Scientist: The target is the sporulation protein YabP from a Bacillota bacterium, possibly one domain of it. The binder is a 64-residue minibinder. Here are both starting sequences.

Target, YabP: MKGVLLLDDKKVAGNKHEVVLLNRERLTVDGIINVESFDEHEAILETEAGVLEIRGRQLHVKELNVDVGSLIIEGFIQSLEYTAEPGSKRKGLFGRLLK

Starting binder: SERLLFNLIRAMARRGWAEEPMMDIAEQYREQKGLSDEEFKKLIEEYYRLVEEVRAERAARRAQ

Folding the sequences together gives this model.
């Protein structure tokens, strides 16, 4: 055994991507690299953890914080789906080499 | 930073949002960056150029 604790290696929350959903009415997303599209039914966000697709109704932006790359989205949230991996664009090597 | 702000504004303008929600986002940016009145006026000039460009494109396509 070895009860070695490595918490100090993970104490930094720098490049994290977090999603907080409250009552399916308010969604806080950080780690946003870019906003690909946004309308009342769908938001597509490029994030540090991949491309996130948010679907719902009456979606609107409540708050933008550019320092941490976060959005607060309000409306009725129906689903969240990661549709592309974070490494796929940066590592396009895998896709290119298989051709 | 300004790229994320204006990409969001562009997406909203393309969906036909009223100016009030878009301006509210720009004012939030002002507070976050501590922009002076002069800096904010320049930001707003670019904001209006962007919004007008999107809307002018739509109007030009519909001019019949």
């Amino acid at each position: 055994m070895k009860g070695v604790l490595l918490l100090d290696d993970k104490k930094v929350a720098g490049n994290k991507h977090e999603v907080v959903l409250l009552n399916r009415e308010r969604l806080t997303v950080d780690g946003i690299i870019n906003v690909e599209s946004f309308d009342e039914h769908e938001a597509i966000l490029e994030t540090e953890a991949g491309v996130l697709e948010i679907r719902g109704r009456q979606l609107h932006v409540k708050e933008l914080n550019v320092d941490v790359g976060s959005l607060i989205i309000e409306g009725f949230i129906q689903s969240l789906e990661y549709t592309a991996e974070p490494g796929s664009k940066r590592k396009g090597l895998f896709g290119r080499l298989l051709k | 930073s300004e790229r994320l702000l204006f990409n969001l504004i562009r997406a909203m303008a393309r969906r036909g949002w009223a100016e009030e929600p878009m301006m509210d986002i720009a004012e939030q940016y002002r507070e976050q960056k501590g922009l002076s009145d002069e800096e904010f006026k320049k930001l707003i000039e670019e904001y209006y150029r962007l919004v007008e460009e999107v809307r002018a494109e739509r109007a030009a396509r519909r001019a019949q």

What does the site look like?

Colleague: It is mostly strand. Target residues Ile33 to Asp39 and His60 to Asn65 supply much of the surface, with Gly69 and Leu71 on a further stretch. Loop residues Ile32, Glu40, Leu59, Val66 and Asp67 fill in the edges. So there is a greasy middle around Val35, Val61 and Leu64, and an acidic rim at Asp39, Glu40 and Asp67. Both the structures and the changes in binding come from a structure prediction model; nothing is measured in the lab.

Scientist: And how does the starting binder sit on it?

Colleague: Helix 1 lays Leu4, Leu5 and Leu8 over the greasy middle, with Asn7 hydrogen-bonded to target Asn34 and Arg15 in a salt bridge with Asp39. Trp17, in the loop after helix 1, covers Phe38 and His60. From helix 2, Ile25 meets Val61 and Leu64, Tyr29 meets Val66, Lys33 pairs with Asp67, and the side chains of Gln28 and Gln32 hydrogen-bond to the target's backbone. That is the first parent.

Scientist: The first design combines three edits: Leu5Phe and Arg15Phe in helix 1, and Ile25Thr in helix 2. How does it do?

Colleague: It is expected to be a much weaker binder, so the parent stays. In the parent, Leu5 touches Leu64, Arg15 lies along Phe38 and pairs with Asp39, and Ile25 fills in against Val61 and Leu64. The new side chains have no reliable placement. Losing a charge beside Asp39 and grease beside Val61 may both hurt, but the three edits can't be separated.

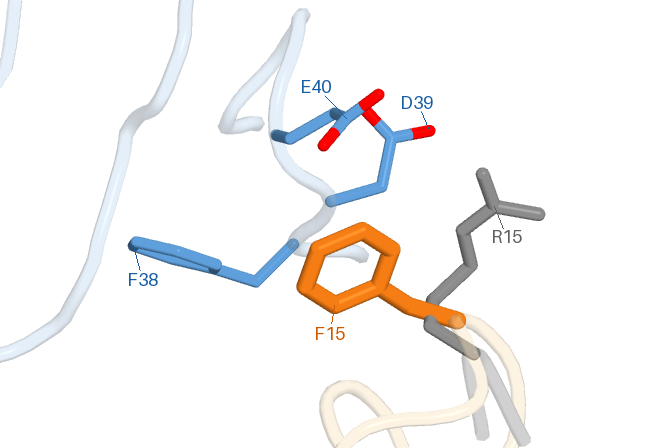
Close-up of Arg15Phe, with the old side chain in gray, the new one in orange, and target residues Phe38, Asp39 and Glu40 in blue. In every panel, a dashed line is a polar contact in that particular model; some don't hold up in repeat predictions, and the text doesn't count them.

Scientist: Next is Trp17Arg, a single edit in the loop. Does a positive charge work there?

Colleague: Predicted affinity is about level with the parent, which is kept. Trp17 covers Phe38 and His60; Arg17 instead reaches Asp39 and Glu40 and forms a salt bridge with Glu40. Binder Met12 picks up Phe38, while Leu8 loses Leu64. Plausibly, the new charge pairing only pays back the lost aromatic contact.

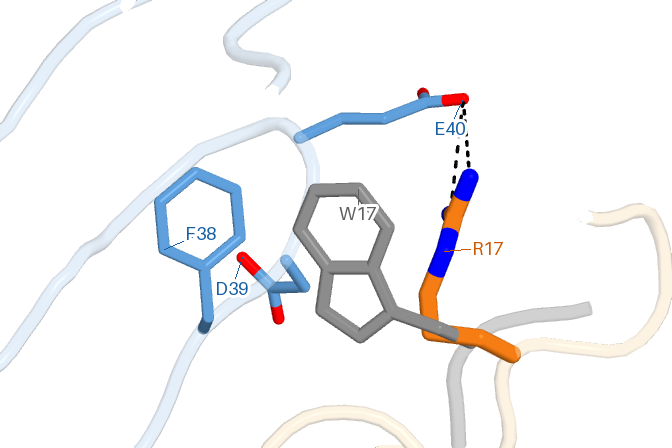
Close-up of Trp17Arg, with the old binder laid onto the new pose and target residues Phe38, Asp39 and Glu40.

Scientist: Then Ala11Lys, in the middle of helix 1.

Colleague: This one scores below the parent and is dropped. Ala11 only grazes Phe38, and the lysine that replaces it can't be placed with confidence. A long, charged chain probably suits a spot next to an aromatic ring less well than a small methyl does.

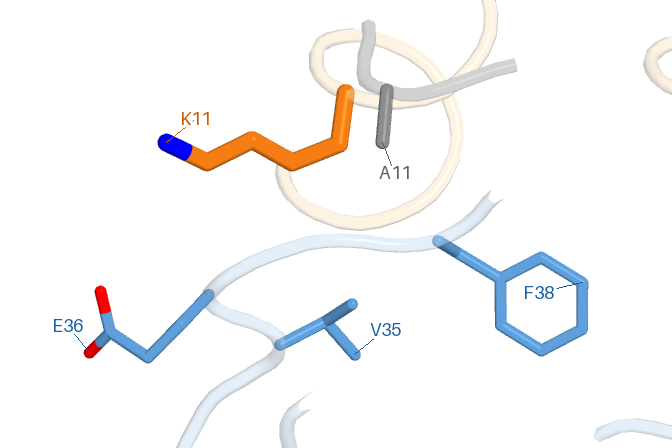
Close-up of Ala11Lys, with target residues Val35, Glu36 and Phe38.

Scientist: What about Gln32Phe, in helix 2?

Colleague: A weaker binder, by the prediction, and the parent holds. The Gln32 side chain hydrogen-bonds to the backbone of Leu64 and Val66. Phenylalanine has no polar group to make those bonds, which likely accounts for the drop, though its own position is uncertain.

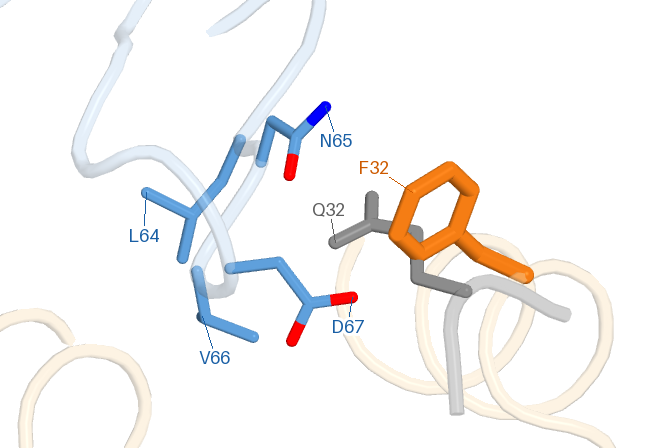
Close-up of Gln32Phe, with target residues Leu64, Asn65, Val66 and Asp67.

Scientist: Leu8Lys is next, back in helix 1.

Colleague: Predicted affinity falls sharply, and the edit is discarded. Leu8 sits in the greasy middle, against Val35, Val61 and Leu64. A charged amine has no partner among those three, so burying it there should be costly. The model gives no dependable pose for it.

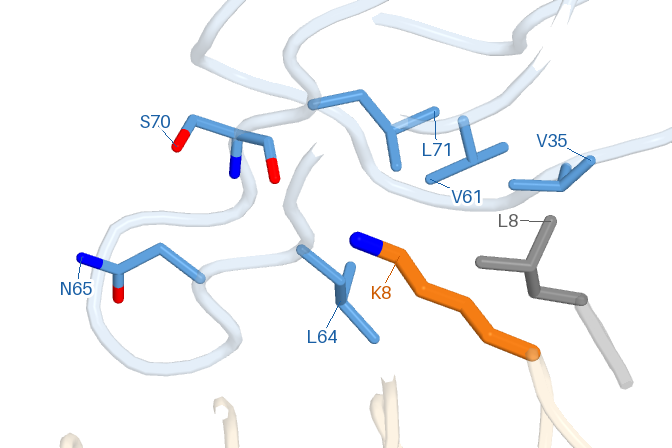
Close-up of Leu8Lys, the variant laid onto the earlier design's pose, with target residues Val35, Val61, Leu64, Asn65, Ser70 and Leu71.

Scientist: Position 17 comes up again, this time as Trp17Tyr.

Colleague: That design is expected to be a far stronger binder, and it becomes the parent. Where Trp17 covers Phe38 and His60, Tyr17 rests on Phe38 and Asp39, and its side chain hydrogen-bonds to the backbone of Glu40. Tyrosine keeps an aromatic ring for Phe38 and adds a hydroxyl for the polar rim, which probably explains much of the gain.

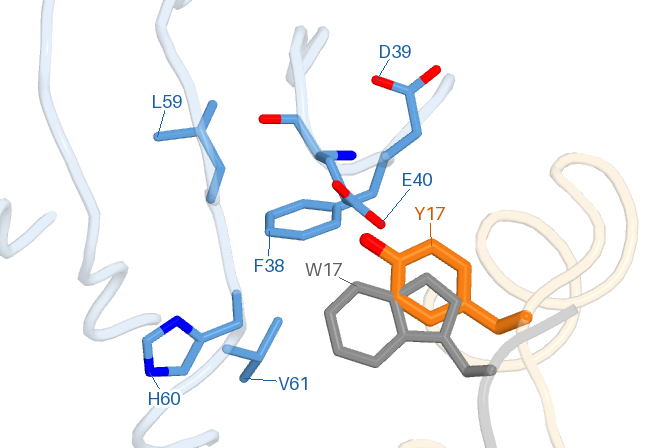
Close-up of Trp17Tyr, with target residues Phe38, Asp39, Glu40, Leu59, His60 and Val61.

Scientist: With Tyr17 in place, the next edit is Glu46Arg, in helix 3. Does reversing that charge matter?

Colleague: Hardly: the design is predicted to bind about as well as the parent, which stays. Neither Glu46 nor Arg46 has a lasting contact with the target. Arg3 and Asn7 do gain hydrogen bonds to the backbone of Ile33 and Val35, but with no visible benefit. A side chain this far out likely has little say in binding.

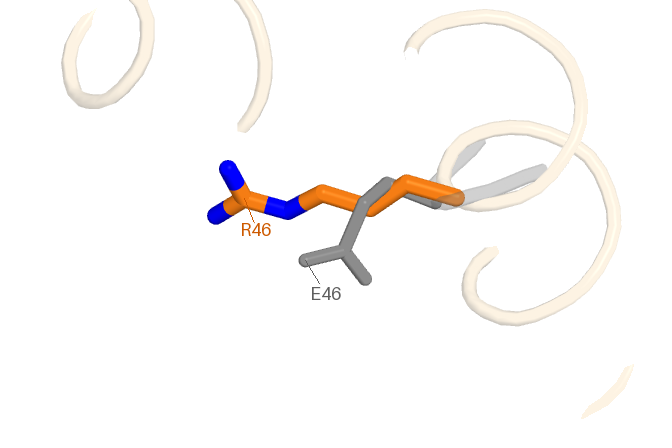
Close-up of Glu46Arg, where no target residue is close enough to be drawn.

Scientist: Now Tyr29Trp in helix 2, one aromatic for another.

Colleague: It scores far below the parent, so Tyr29 remains. The contacts don't explain why: both side chains rest against Val66, and Tyr17 even adds a contact with Glu40. Tryptophan's extra bulk may fit poorly, but that is a guess.

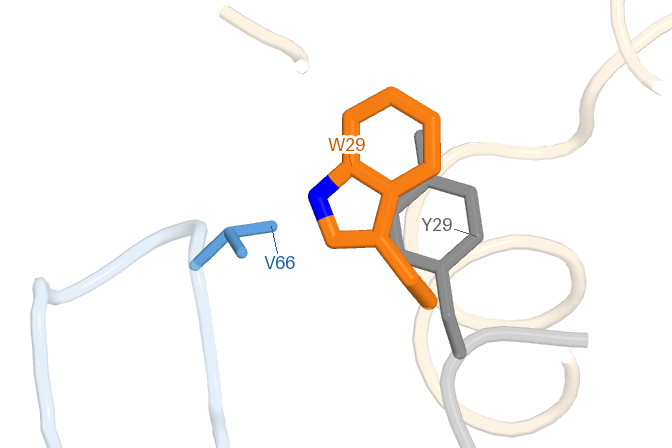
Close-up of Tyr29Trp, with target residue Val66.

Scientist: Ile25Leu, also in helix 2, only changes the branching of the side chain.

Colleague: And predicted affinity barely moves, so the parent is unchanged. Ile25 touches Val61 and Leu64, whereas Leu25 keeps only Val61. The two are the same size and equally greasy, which fits so small an effect.

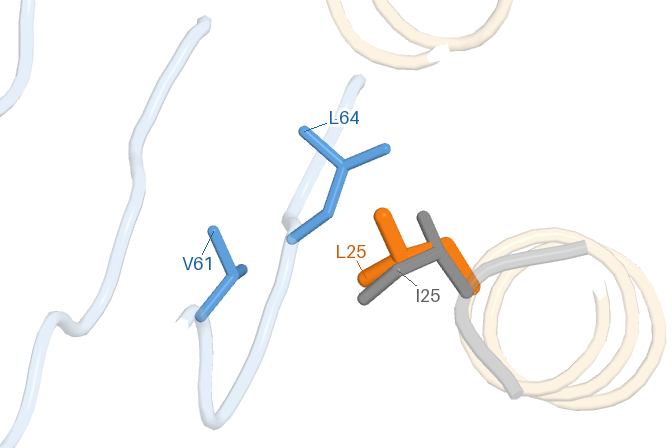
Close-up of Ile25Leu, with target residues Val61 and Leu64.

Scientist: The next design has three edits: Ser1Val at the start of the chain, Tyr17Arg in the loop and Gln28Ile in helix 2.

Colleague: It is expected to bind much more weakly, and none of the three is kept. Val1 does settle on Val66, which Ser1 only brushes. But Arg17 merely skims Asp39 and Glu40, without Tyr17's place on Phe38 or its hydrogen bond, and Ile28 can't replace Gln28's hydrogen bonds to the backbone of Lys62 and Leu64. Those polar losses are the likeliest cause, though no single edit can be blamed.

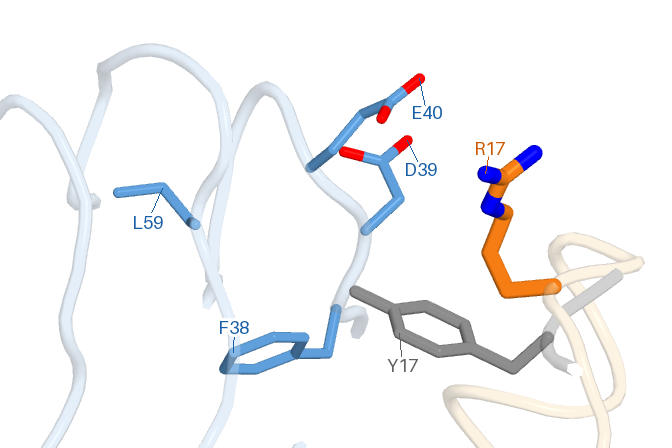
Close-up of Tyr17Arg, with target residues Phe38, Asp39, Glu40 and Leu59.

Scientist: Leu4Gln, near the start of helix 1?

Colleague: Another steep fall in predicted affinity, and the parent survives. Leu4 lies against Leu64 and Gly69, while Gln4 has no trustworthy pose. Swapping a greasy side chain for a polar one on a greasy patch is a reasonable explanation.

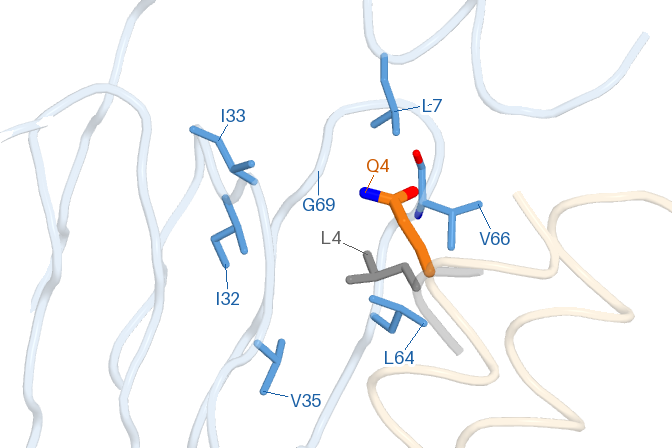
Close-up of Leu4Gln, with target residues Leu7, Ile32, Ile33, Val35, Leu64, Val66 and Gly69.

Scientist: Another triple: Arg15His, Tyr17Arg and Gln32Ser.

Colleague: Far weaker than the parent, the model predicts, and all three edits go. At stake are Arg15's salt bridge with Asp39, Tyr17's contacts with Phe38 and Asp39 and its bond to Glu40's backbone, and Gln32's bonds to the backbone of Leu64 and Val66. None of the replacements is placed confidently. Serine is probably too short to reach as glutamine does, but the shares of the loss are unknown.

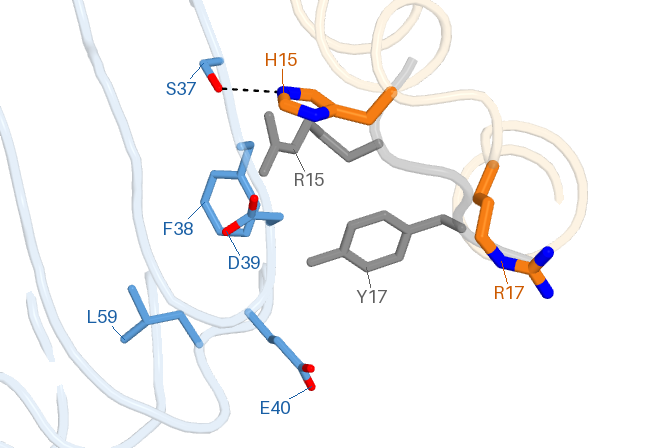
Close-up of Arg15His and Tyr17Arg, with target residues Ser37, Phe38, Asp39, Glu40 and Leu59.

Scientist: Then Arg15Tyr by itself, at the end of helix 1.

Colleague: It scores below the parent, and Arg15 stays. Tyr15 lies on Asp39 and Glu40, but the salt bridge with Asp39 is gone, as is the contact with Phe38. A bulky neutral ring beside two acids probably offers little in return.

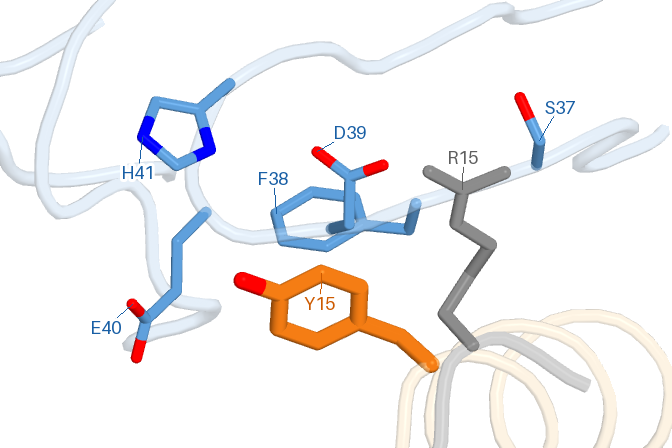
Close-up of Arg15Tyr, with target residues Ser37, Phe38, Asp39, Glu40 and His41.

Scientist: Tyr17Phe, Gln28Asn and Tyr29Trp come together in the next design.

Colleague: This is predicted to be a much poorer binder, so the parent carries on. Phe17 lacks the hydroxyl that bonds to Glu40's backbone, and Asn28 is shorter than the glutamine that reaches the backbone of Lys62 and Leu64. Tyr29Trp is already very damaging alone, so it may account for much of this; the other two remain unresolved. No new side chain has a firm pose.

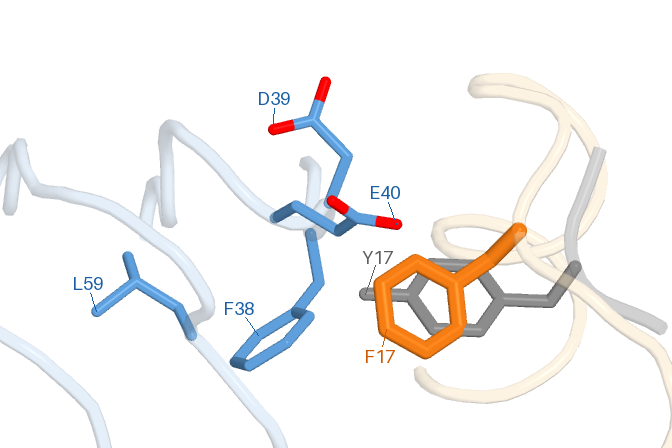
Close-up of Tyr17Phe, with target residues Phe38, Asp39, Glu40 and Leu59.

Scientist: Now Asn7Gln in helix 1, with Ile25Leu and Lys33Gln in helix 2.

Colleague: Predicted affinity rises, and all three edits enter the parent. Asn7 has one hydrogen bond, to Asn34; Gln7 keeps it, adds one to Ile33's backbone and rests on Asn34 and Val35. Leu25 stays on Val61, and Gln33 trades Lys33's salt bridge with Asp67 for a hydrogen bond. Elsewhere, Arg3 bonds to Ile33's backbone and Leu4 gains Ile32, while Leu8 loses Leu64. Gln7's longer reach may help, but since Ile25Leu alone is neutral in the earlier parent, the credit lies somewhere among Gln7, Gln33 and the combination.

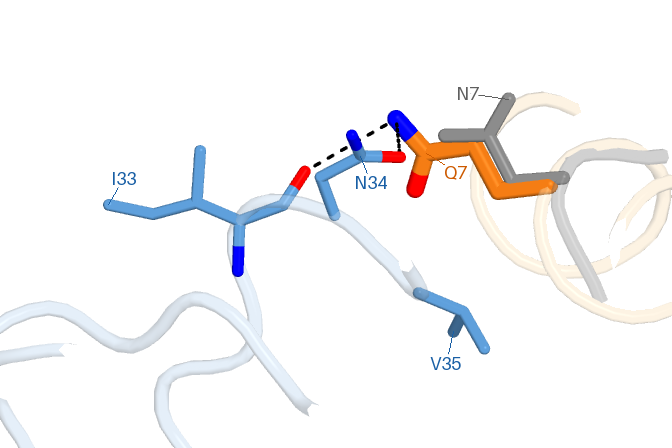
Close-up of Asn7Gln, with target residues Ile33, Asn34 and Val35.

Scientist: On that new parent, the edits are Leu4Ser, Ala11Phe and Gln32Ser.

Colleague: A much weaker binder is expected, and none is adopted. Leu4 covers Ile32, Leu64 and Gly69, Ala11 nestles against Val35 and Ser37, and Gln32 holds the backbone of Leu64 and Val66. The replacements have no confident positions. Less grease at 4, more bulk at 11 and a shorter reach at 32 could each contribute.

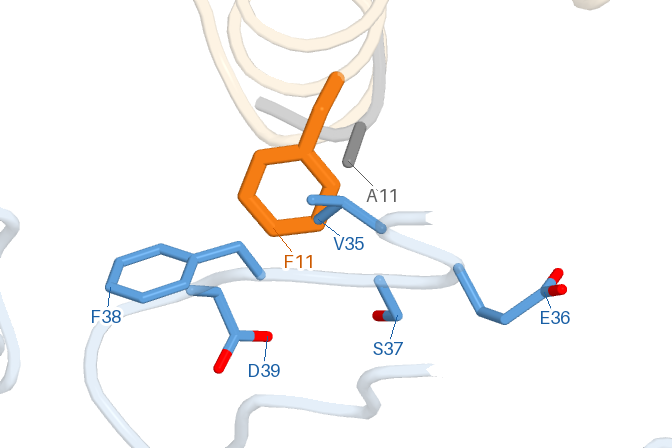
Close-up of Ala11Phe, the variant laid onto the earlier design's pose, with target residues Val35, Glu36, Ser37, Phe38 and Asp39.

Scientist: Ser1Gly is a tiny edit at the very first residue.

Colleague: Yet it scores below the parent, and Ser1 is retained. Both residues just graze Val66, so the contacts give no reason. Glycine's extra flexibility might matter, but nothing here shows it.

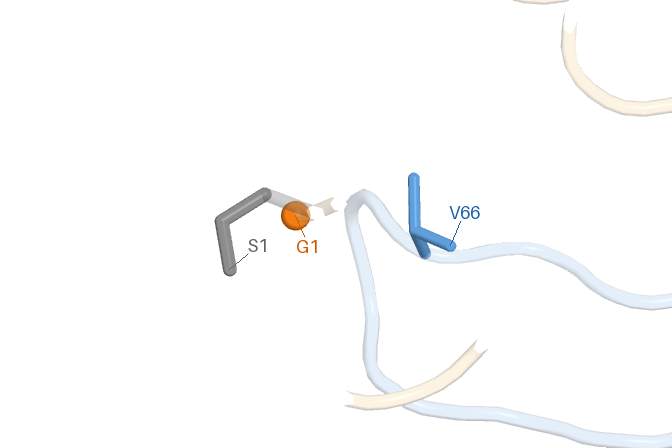
Close-up of Ser1Gly, with target residue Val66.

Scientist: And Arg15Gly, which removes the side chain altogether?

Colleague: This is expected to be a stronger binder, and Gly15 joins the parent. It gives up Arg15's salt bridge with Asp39 and only skims Phe38 and Asp39. Meanwhile Leu8 regains Leu64, Ala11 reaches Phe38 and Tyr17 adds a hydrogen bond to Asp39's backbone, although Leu4 and Gln7 lose some contacts. Perhaps clearing the bulk lets the neighbours sit better, which would also fit tyrosine's poor showing here.

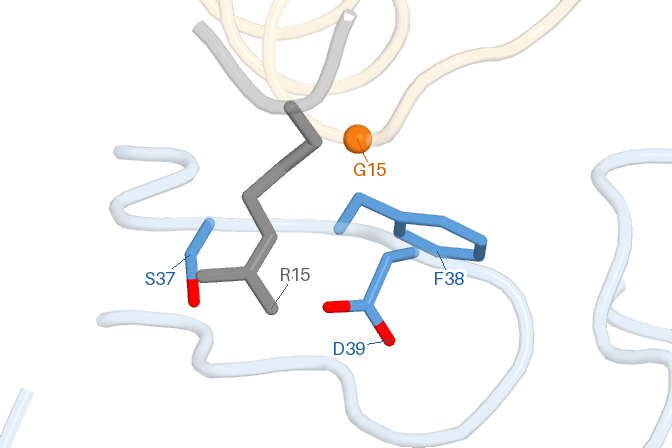
Close-up of Arg15Gly, with target residues Ser37, Phe38 and Asp39.

Scientist: So which design finishes on top?

Colleague: That last one, carrying Asn7Gln, Arg15Gly, Trp17Tyr, Ile25Leu and Lys33Gln. It is predicted to bind far more strongly than the starting design, through a confidently modelled interface.

Final binder: SERLLFQLIRAMARGGYAEEPMMDLAEQYREQQGLSDEEFKKLIEEYYRLVEEVRAERAARRAQ

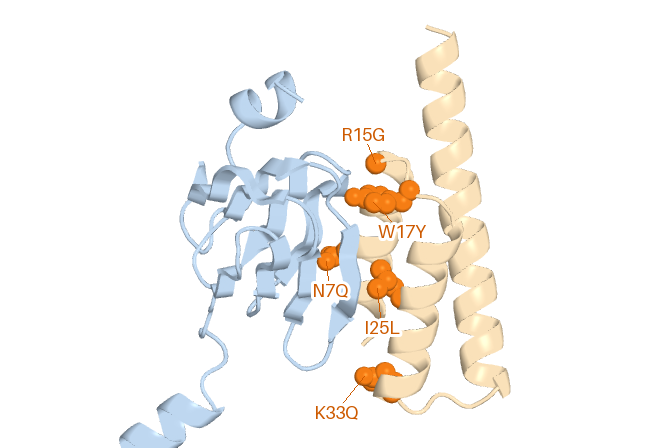
The whole final complex, with the target in pale blue, the binder in pale orange, and the side chains that differ from the start as orange spheres.

Scientist: What does this target want from a binder, then?

Colleague: The predictions favor grease in the middle, with leucine at 4 and 8 against Leu64 and its neighbours; a polar or charged side chain there is very costly. Leu5 looks similar but is only tested in company. Position 25 takes isoleucine or leucine equally well. Position 11 favors small alanine: lysine is worse, and phenylalanine appears only in a losing combination.

Scientist: And around the edges?

Colleague: Tyrosine is the clear choice at 17, combining a ring for Phe38 with a hydroxyl for nearby backbone. Gln32 is worth keeping for its backbone hydrogen bonds, since phenylalanine weakens the design; Gln28 probably is too, though its replacements are never tested alone. Tyr29 should stay, even if the reason is unclear, and so should Ser1. Glutamine at 7 and 33 is favored as part of a set, not proven singly. At 15, glycine beats arginine despite the lost salt bridge, so an acidic neighbour is no guarantee that a positive charge helps. Position 46 lies outside the interface, and the one edit there changes little.